Researcher: The target is a DUF3077 domain-containing protein from Ramlibacter, possibly just one domain of it: MTQPSEGTPVTFGMLQQALDECGQATGFALAGALNTAGTDRSRLLAIAESLQTLTMEGRFPGASGHCMGGIVHGMQSFLMAGEKEEGAPLL

The starting nanobody, numbered sequentially along the chain, is: QVQLVETGGGLVQAGGSLRLSCAASGNSFILLTVGWYRQAPGKQRELVAAIIDNGNTMYADSVQGRFTISRDNAKNAVYLQMNSLTPEDTAVYFCNAWVRRFDGDNPYGSYWGQGTQVTVSS

Predicted starting complex, target first:
């Protein structure tokens, strides 16, 4: 991962991408923690869908929308990480 | 704005195959997660298959081994290959996408196509 140089200004787009990526990592970790605590995959999917709905309703303005949309993406990534050749009883 | 259009539905005999397509159009977006859902008369909409941007997939138990979801990122298209169809697969099929947007106030969006009818006769 390449760090910006000391004199390079941070663009608004770079900040937004960092928020998306932080959200994605957080969402993946959150889904993993909930799963370890006993939340099954169908409930994890329902949680991700609820966060999707709240994000679409504008409940997370500005920077928080970038974070929350990334969190949804990260939870989806967790849900699909174990679904290669084995059938997971998710739905 | 992002628009999704489904094609490929129709009438097919049991044991047959169909391939559905979901094409996304618009400006300045990335498809993150695309799912195929279906709704039979008198039933609730159910997830059939989903594919995320890194290519990982998941399937409902009822279609595992018969249906294959795939994506072509260069065309912004997602496909559902449906084999060994039975009358129980008869439904309106919809695609849904979780989309990262770069050209509006909302950085993410959830979009639905209008649906395509699949009818499997015995």
């Amino acid at each position: 991962m390449t760090q910006p140089s000391e004199g390079t200004p941070v663009t608004f787009g770079m900040l937004q991408q960092a928020l998306d990526e932080c959200g994605q990592a957080t969402g993946f970790a959150l889904a993993g923690a909930l799963n370890t605590a006993g939340t099954d995959r169908s409930r994890l999917l329902a949680i991700a869908e609820s966060l999707q709905t709240l994000t679409m309703e504008g409940r997370f303005p500005g920077a928080s929308g970038h974070c929350m949309g990334g969190i949804v993406h990260g939870m989806q990534s967790f849900l699909m990480a174990g679904e290669k050749e084995e059938g997971a009883p998710l739905l | 704005q992002v628009q999704l259009v489904e094609t490929g539905g129709g009438l097919v005999q049991a044991g047959g195959s169909l391939r559905l397509s979901c094409a996304a159009s618009g400006n300045s977006f990335i498809l993150l997660t695309v799912g195929w859902y279906r709704q039979a008369p008198g039933k609730q909409r159910e997830l059939v298959a989903a594919i995320i941007d890194n290519g990982n997939t998941m399937y409902a138990d009822s279609v595992q081994g018969r249906f294959t979801i795939s994506r072509d990122n260069a065309k912004n298209a997602v496909y559902l290959q449906m084999n060994s169809l039975t009358p129980e697969d008869t439904a309106v099929y919809f695609c849904n996408a979780w989309v990262r947007r770069f050209d509006g106030d909302n950085p993410y969006g959830s979009y639905w196509g209008q649906g395509t009818q699949v009818t499997v006769s015995s």

Modeller: All the structures and binding outcomes we discuss are computed predictions, not measurements.

Researcher: The first candidate is T33L/D53T. The binder's Thr33, in CDR1, packs against and hydrogen-bonds to target Gln76, while Asp53, in CDR2, hydrogen-bonds to target His73. Does the pair loosen the binder's hold?

Modeller: Yes, the predicted hold is greatly reduced, with no reliable pose, so the starting design remains the baseline. Leucine cannot form Thr33's side-chain hydrogen bond, and threonine lacks aspartate's charge. Either loss could be responsible.

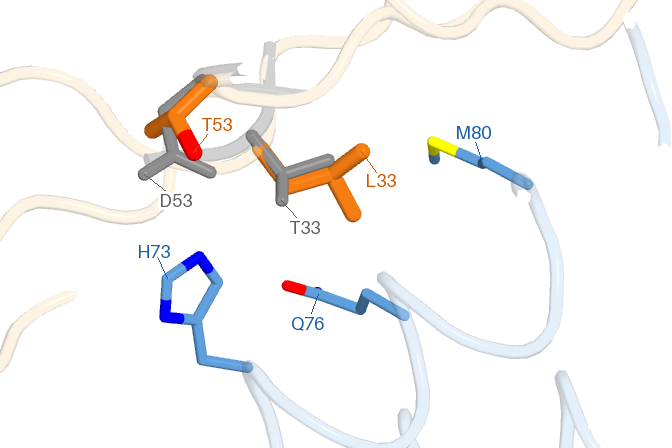
T33L/D53T overlaid on the earlier pose near target His73, Gln76 and Met80, with old side chains gray, new ones orange and target residues blue. Throughout, dashed lines are the polar contacts of just the one model drawn; the text goes by what most predictions agree on, which may be fewer bonds.

Researcher: The binder's Leu32, in CDR1, rests against target His73. Is it a worse binder after L32G?

Modeller: Yes, it is predicted to bind far worse, and its placement becomes uncertain. Glycine removes the side chain that covers the histidine and probably makes the loop floppier too.

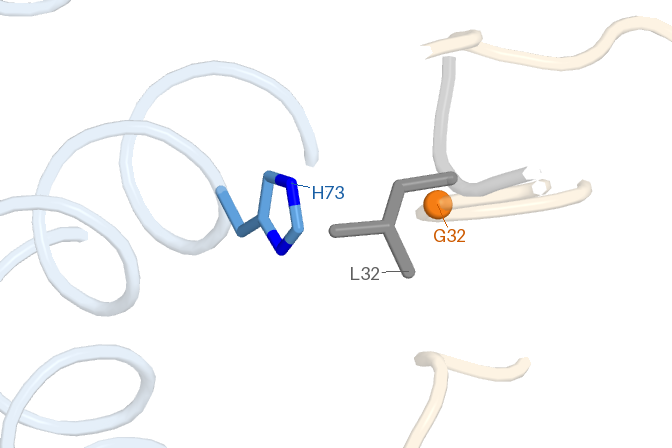
L32G beside target His73.

Researcher: The binder's Ile52, in CDR2, packs against target His73, Gln76, Ser77 and Met80, while Gly109, in CDR3, only grazes target Met56. Would I52F/G109K outcompete the baseline?

Modeller: No, it would be expected to lose badly, and no convincing complex emerges. Phenylalanine may be too bulky for isoleucine's place on the helix, or lysine may disturb CDR3. Their effects cannot be separated here.

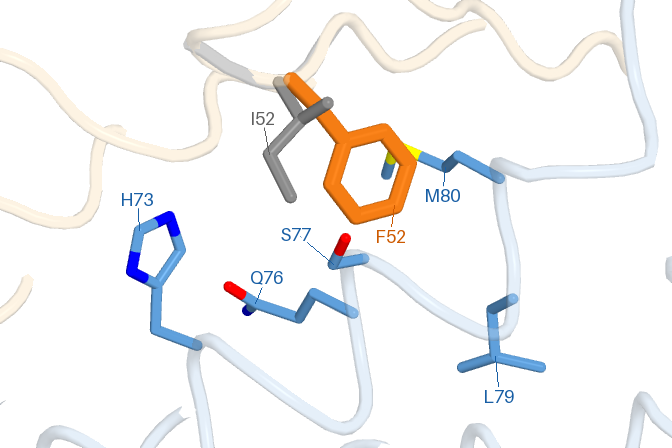
I52F overlaid on the earlier pose near target His73, Gln76, Ser77 and Met80.

Researcher: In CDR2, Asn56 lies against target Met80 and hydrogen-bonds to its backbone. In CDR3, Tyr108 hydrogen-bonds to target Asp20 and packs against it, His66 and Gly69. What does N56W/Y108V do to the strength of the complex?

Modeller: It weakens the modelled complex severely, leaving no dependable pose. Valine has neither tyrosine's reach nor its hydroxyl, and tryptophan may crowd the end of the target helix. Either could do the damage.

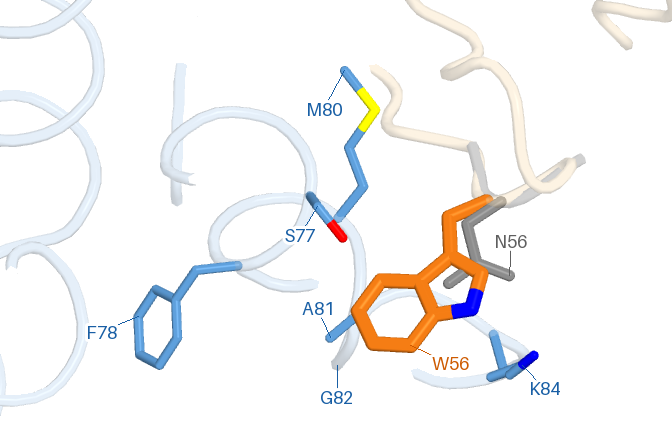
N56W overlaid on the earlier pose near target Ser77, Met80 and Lys84.

Researcher: Y108R/G109E replaces that same binder tyrosine, along with the glycine near target Met56. Does it strengthen the hold?

Modeller: No, predicted binding gets much weaker, without a settled pose. Arginine could in principle pair with target Asp20, but it may not replace the ring's packing. Glutamate may also be a poor substitute for a flexible glycine.

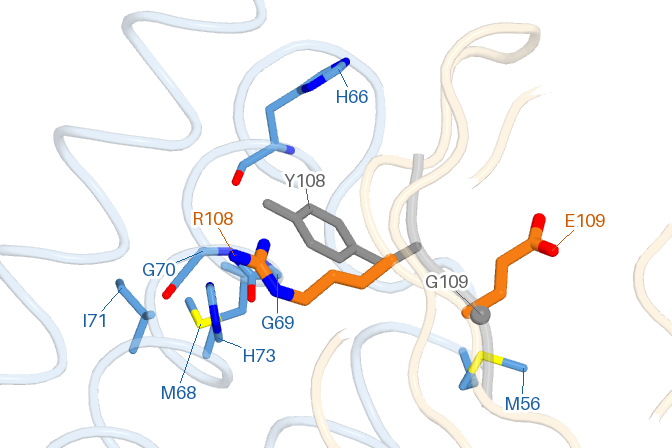
Y108R/G109E overlaid on the earlier pose near target Met56, His66 and Gly69.

Researcher: In CDR2, Ile51 just brushes target Met80, and Asp53 supplies the hydrogen bond to target His73. Does I51F/D53P reduce the hold?

Modeller: Yes, the computed hold drops sharply, and the binder has no clear placement. Proline removes the hydrogen-bonding side chain and constrains the loop, though the larger ring at 51 could also distort CDR2.

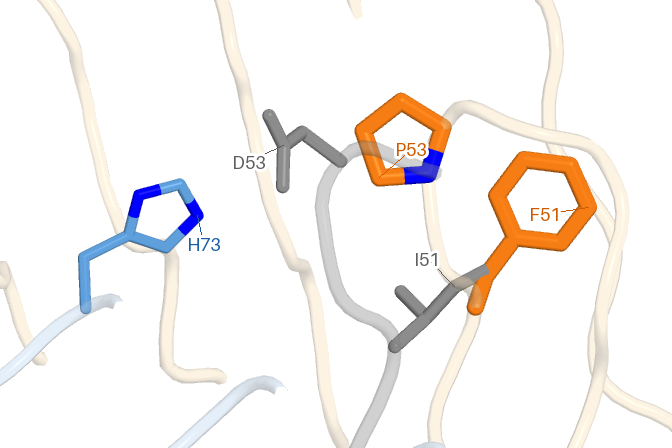
I51F/D53P with target His73.

Researcher: The binder's Leu32 contacts target His73, and Arg100, in CDR3, forms a salt bridge with target Asp20. Is L32I/R100K a worse binder than the baseline?

Modeller: No, it is predicted to bind about the same, and the baseline stays. Ile32 still packs against His73, while Lys100 keeps the salt bridge and adds a hydrogen bond to target Gln17. Elsewhere, binder Trp98 loses its hydrogen bond to the target's Gly69 backbone, and binder Tyr108 loses contact with target His66. Preserving hydrophobic bulk and positive charge probably explains the tolerance.

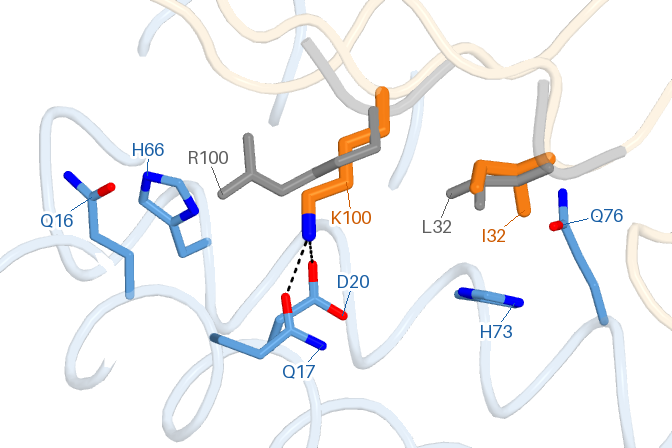
L32I/R100K with target Gln17, Asp20 and His73.

Researcher: Besides that backbone bond, the binder's Trp98, in CDR3, packs against target Gln52, Thr55, Gly69, Val72 and Gln76. Its Ile52 spans the target helix from His73 to Met80. Would I52N/W98L outcompete the baseline?

Modeller: No, it would plausibly lose, as predicted binding is worse and the pose shifts. Asn52 packs only against target Met80, and Leu98 only against target His73. Binder Ser110 gains a hydrogen bond to target Gln52, but binder Asn56 loses its bond to the Met80 backbone. Reduced packing at both mutated positions is the likely cost.

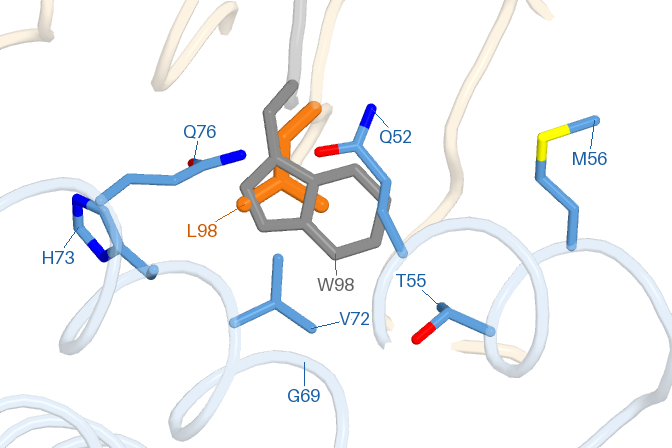
W98L with target Gln52, Gly69, Val72 and His73.

Researcher: What does W98Y, replacing the same broadly packed tryptophan, do to the strength of the complex?

Modeller: It strengthens the modelled complex and becomes the baseline. Tyr98 keeps the hydrogen bond to the target's Gly69 backbone and packs against target Gln52, Val72 and His73. Binder Ser110 also gains a hydrogen bond to Gln52. The smaller ring touches fewer residues but may sit better between the helices while still offering a hydrogen-bond donor.

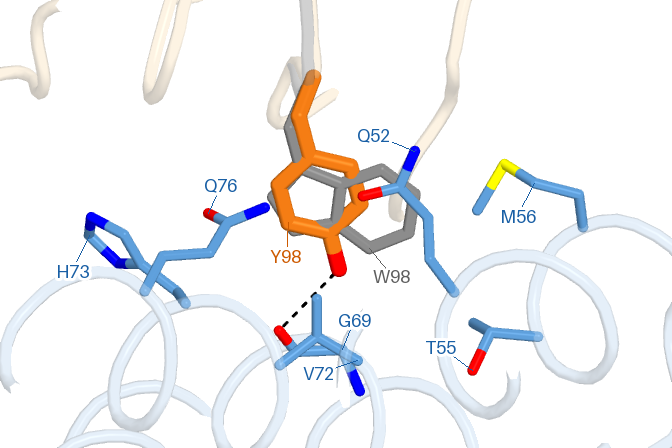
W98Y with target Gln52, Gly69, Val72 and His73.

Researcher: In this baseline's CDR2, Asn56 packs against target Met80, and Thr57 lightly touches target Met80 and Lys84. Does N56G/T57Y strengthen the hold?

Modeller: Yes, predicted binding strengthens, and both mutations join W98Y in the baseline. Gly56 has little contact with Met80, but Tyr57 forms a backbone-to-backbone hydrogen bond with it. Binder Asn96 gains a hydrogen bond to target Gln52, and binder Tyr98 now packs against target Gly69. Since the new CDR2 bond uses the main chain, the pair may help by reshaping the loop. Neither mutation can be credited alone.

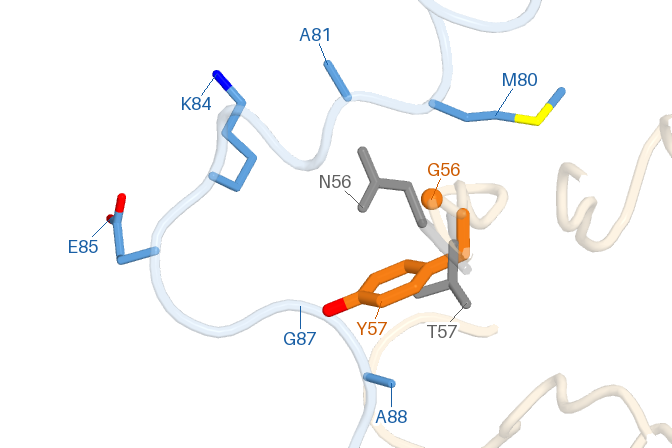
N56G/T57Y with target Met80, Ala81 and Lys84.

Researcher: The binder's Asp53 still hydrogen-bonds to target His73. Does D53Y reduce the hold?

Modeller: Yes, the predicted hold is far weaker, with no trustworthy pose. Tyrosine can form hydrogen bonds, but its neutral hydroxyl sits much farther from the backbone. The histidine probably favors a short, acidic partner.

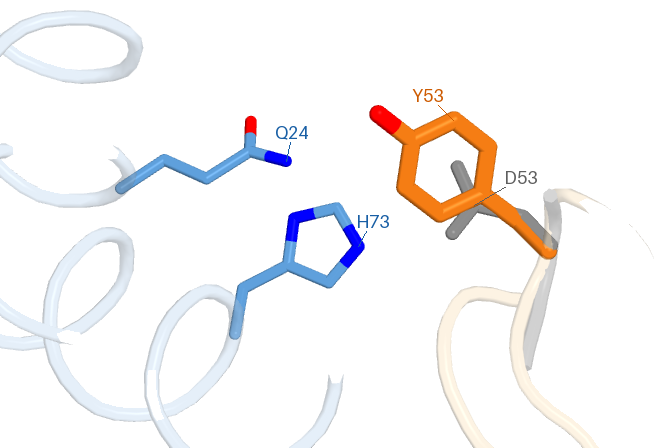
D53Y overlaid on the earlier pose near target Gln24 and His73.

Researcher: The binder's Tyr98 packs against target Gln52, Gly69, Val72 and His73, and bonds to the Gly69 backbone. Is it a worse binder after Y98S?

Modeller: Yes, much worse in the prediction, which no longer places it securely. Serine retains a hydroxyl, but is probably too short to reach Gly69 or fill the space the ring occupies.

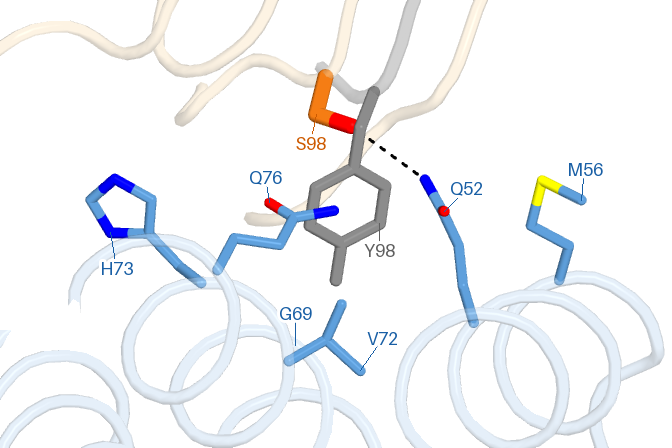
Y98S with target Gln52, Gly69, Val72 and His73.

Researcher: Would L32Y, replacing the binder's leucine against target His73, outcompete the baseline?

Modeller: No, it would be expected to lose heavily, and no stable placement appears. Taken with glycine and isoleucine, this suggests a snug site that suits a medium-sized aliphatic side chain, with too little room for tyrosine.

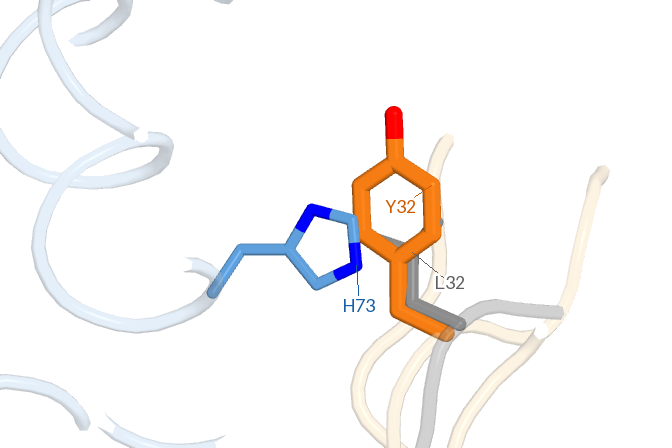
L32Y overlaid on the earlier pose beside target His73.

Researcher: The binder's Arg100 pairs with target Asp20. What does R100N do to the strength of the complex?

Modeller: It greatly weakens the predicted complex, and the pose becomes unreliable. Asparagine is short and neutral, so it cannot form the salt bridge. Since the lysine-containing candidate holds up, a positive charge on a long side chain seems to be what counts.

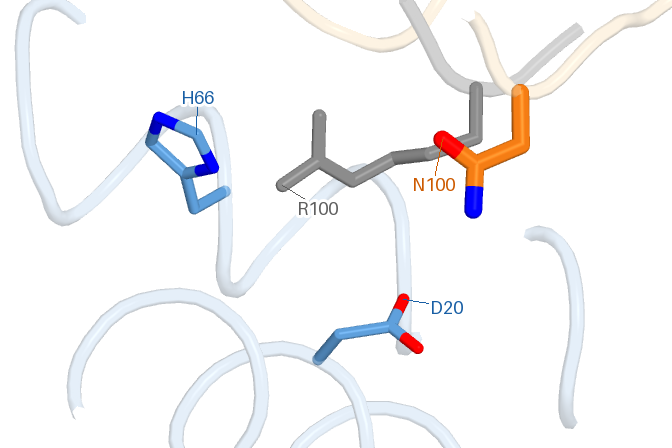
R100N with target Asp20 and His66.

Researcher: Tyr59, in CDR2, has no lasting contact with the target, whereas Tyr98, in CDR3, sits against target Gln52, Gly69, Val72 and His73. Does Y59I/Y98H strengthen the hold?

Modeller: No, computed binding gets far weaker, with no credible pose. Histidine is aromatic but smaller and more polar, so it may fail to span tyrosine's site. An effect of Ile59 on the nanobody's own structure remains possible.

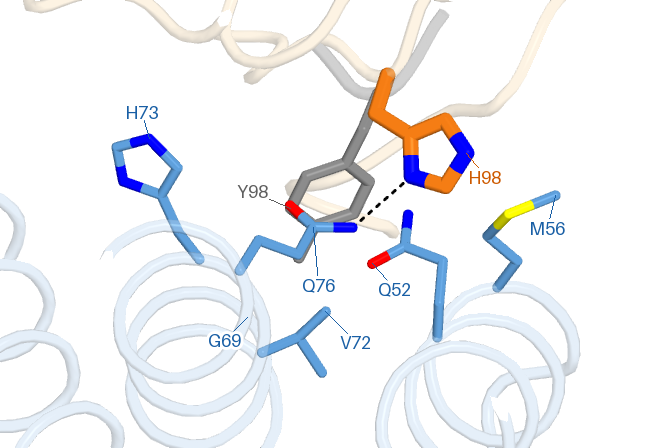
Y98H with target Gln52, Gly69, Val72 and His73.

Researcher: The binder's Thr33 hydrogen-bonds to target Gln76 and, in this baseline, packs against both Gln76 and Met80. Does T33P reduce the hold?

Modeller: Yes, the modelled hold falls steeply, leaving the binder's position unresolved. Like leucine earlier, proline has no hydroxyl to offer Gln76, and it may also strain the backbone.

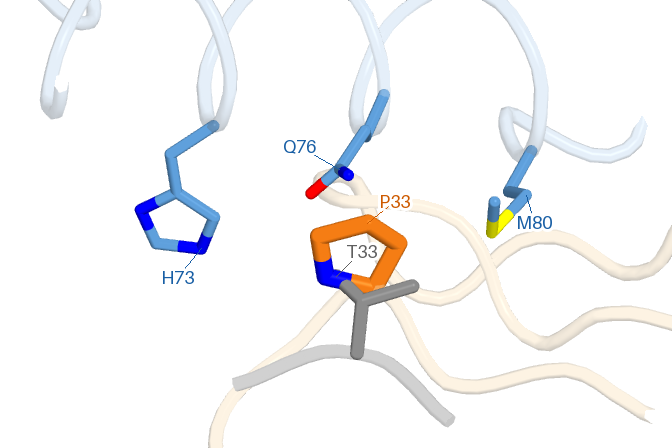
T33P overlaid on the earlier pose near target His73, Gln76 and Met80.

Researcher: Is the binder worse after D53S, which replaces the aspartate bonded to target His73?

Modeller: Yes, it is predicted to bind far worse, again without a well-defined pose. Serine is small, so bulk alone cannot explain the sensitivity here. Every replacement at 53 removes the carboxylate, which suggests that His73 needs its charge or geometry.

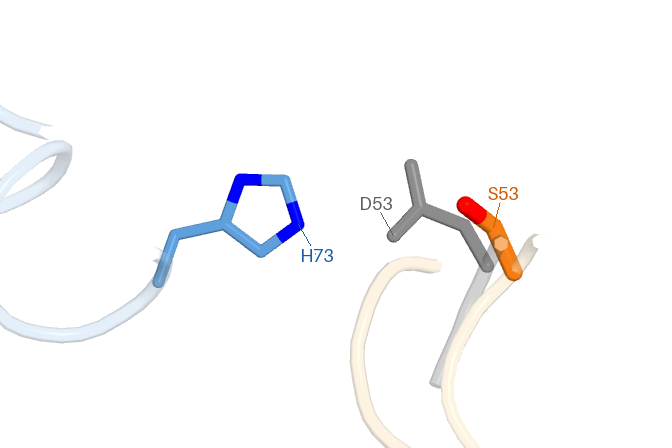
D53S beside target His73.

Researcher: Which design comes out best overall?

Modeller: The one carrying N56G/T57Y/W98Y. It is predicted to bind far better than the start, although its modelled interface is only moderately certain. Its sequence is: QVQLVETGGGLVQAGGSLRLSCAASGNSFILLTVGWYRQAPGKQRELVAAIIDNGGYMYADSVQGRFTISRDNAKNAVYLQMNSLTPEDTAVYFCNAYVRRFDGDNPYGSYWGQGTQVTVSS

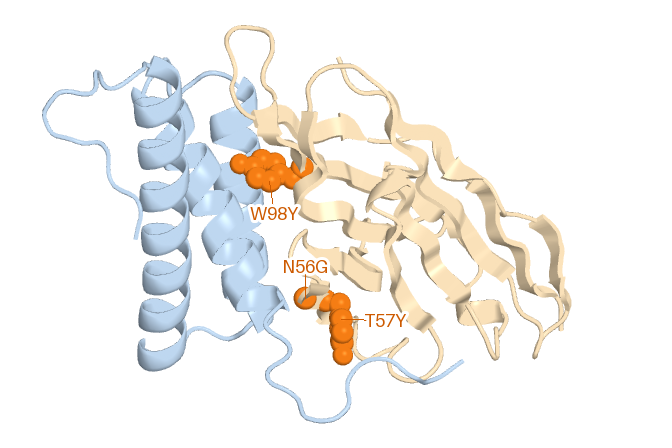
The whole final complex, with the target pale blue, the binder pale orange and side chains that differ from the start as orange spheres.

Researcher: What does this target want from a binder?

Modeller: The predictions favor close packing along the target helix from His66 to Met80, supported by specific polar contacts. Around target His73 and Gln76, that means a medium aliphatic residue at binder position 32, threonine at 33 and aspartate at 53. Isoleucine at 52 covers the helix as far as Met80, and the Gly56/Tyr57 pair is favored beside it, with a backbone hydrogen bond to Met80.

In CDR3, the predictions favor a large aromatic hydrogen-bond donor at 98, preferably tyrosine, reaching the target's Gly69 backbone. Target Asp20 calls for a long, positive side chain at 100 and also bonds to binder Tyr108. The case for Ile52 and Tyr108 is less direct, because they change only in paired mutations. In the final model, binder Asn96 and Ser110 bond to target Gln52, while framework Tyr37 and Leu47 meet target Glu49 and Leu45, respectively.

The predictions argue against removing the charge at 53 or 100, putting proline at 33, using glycine or a bulky ring at 32, or shrinking 98 to a small side chain.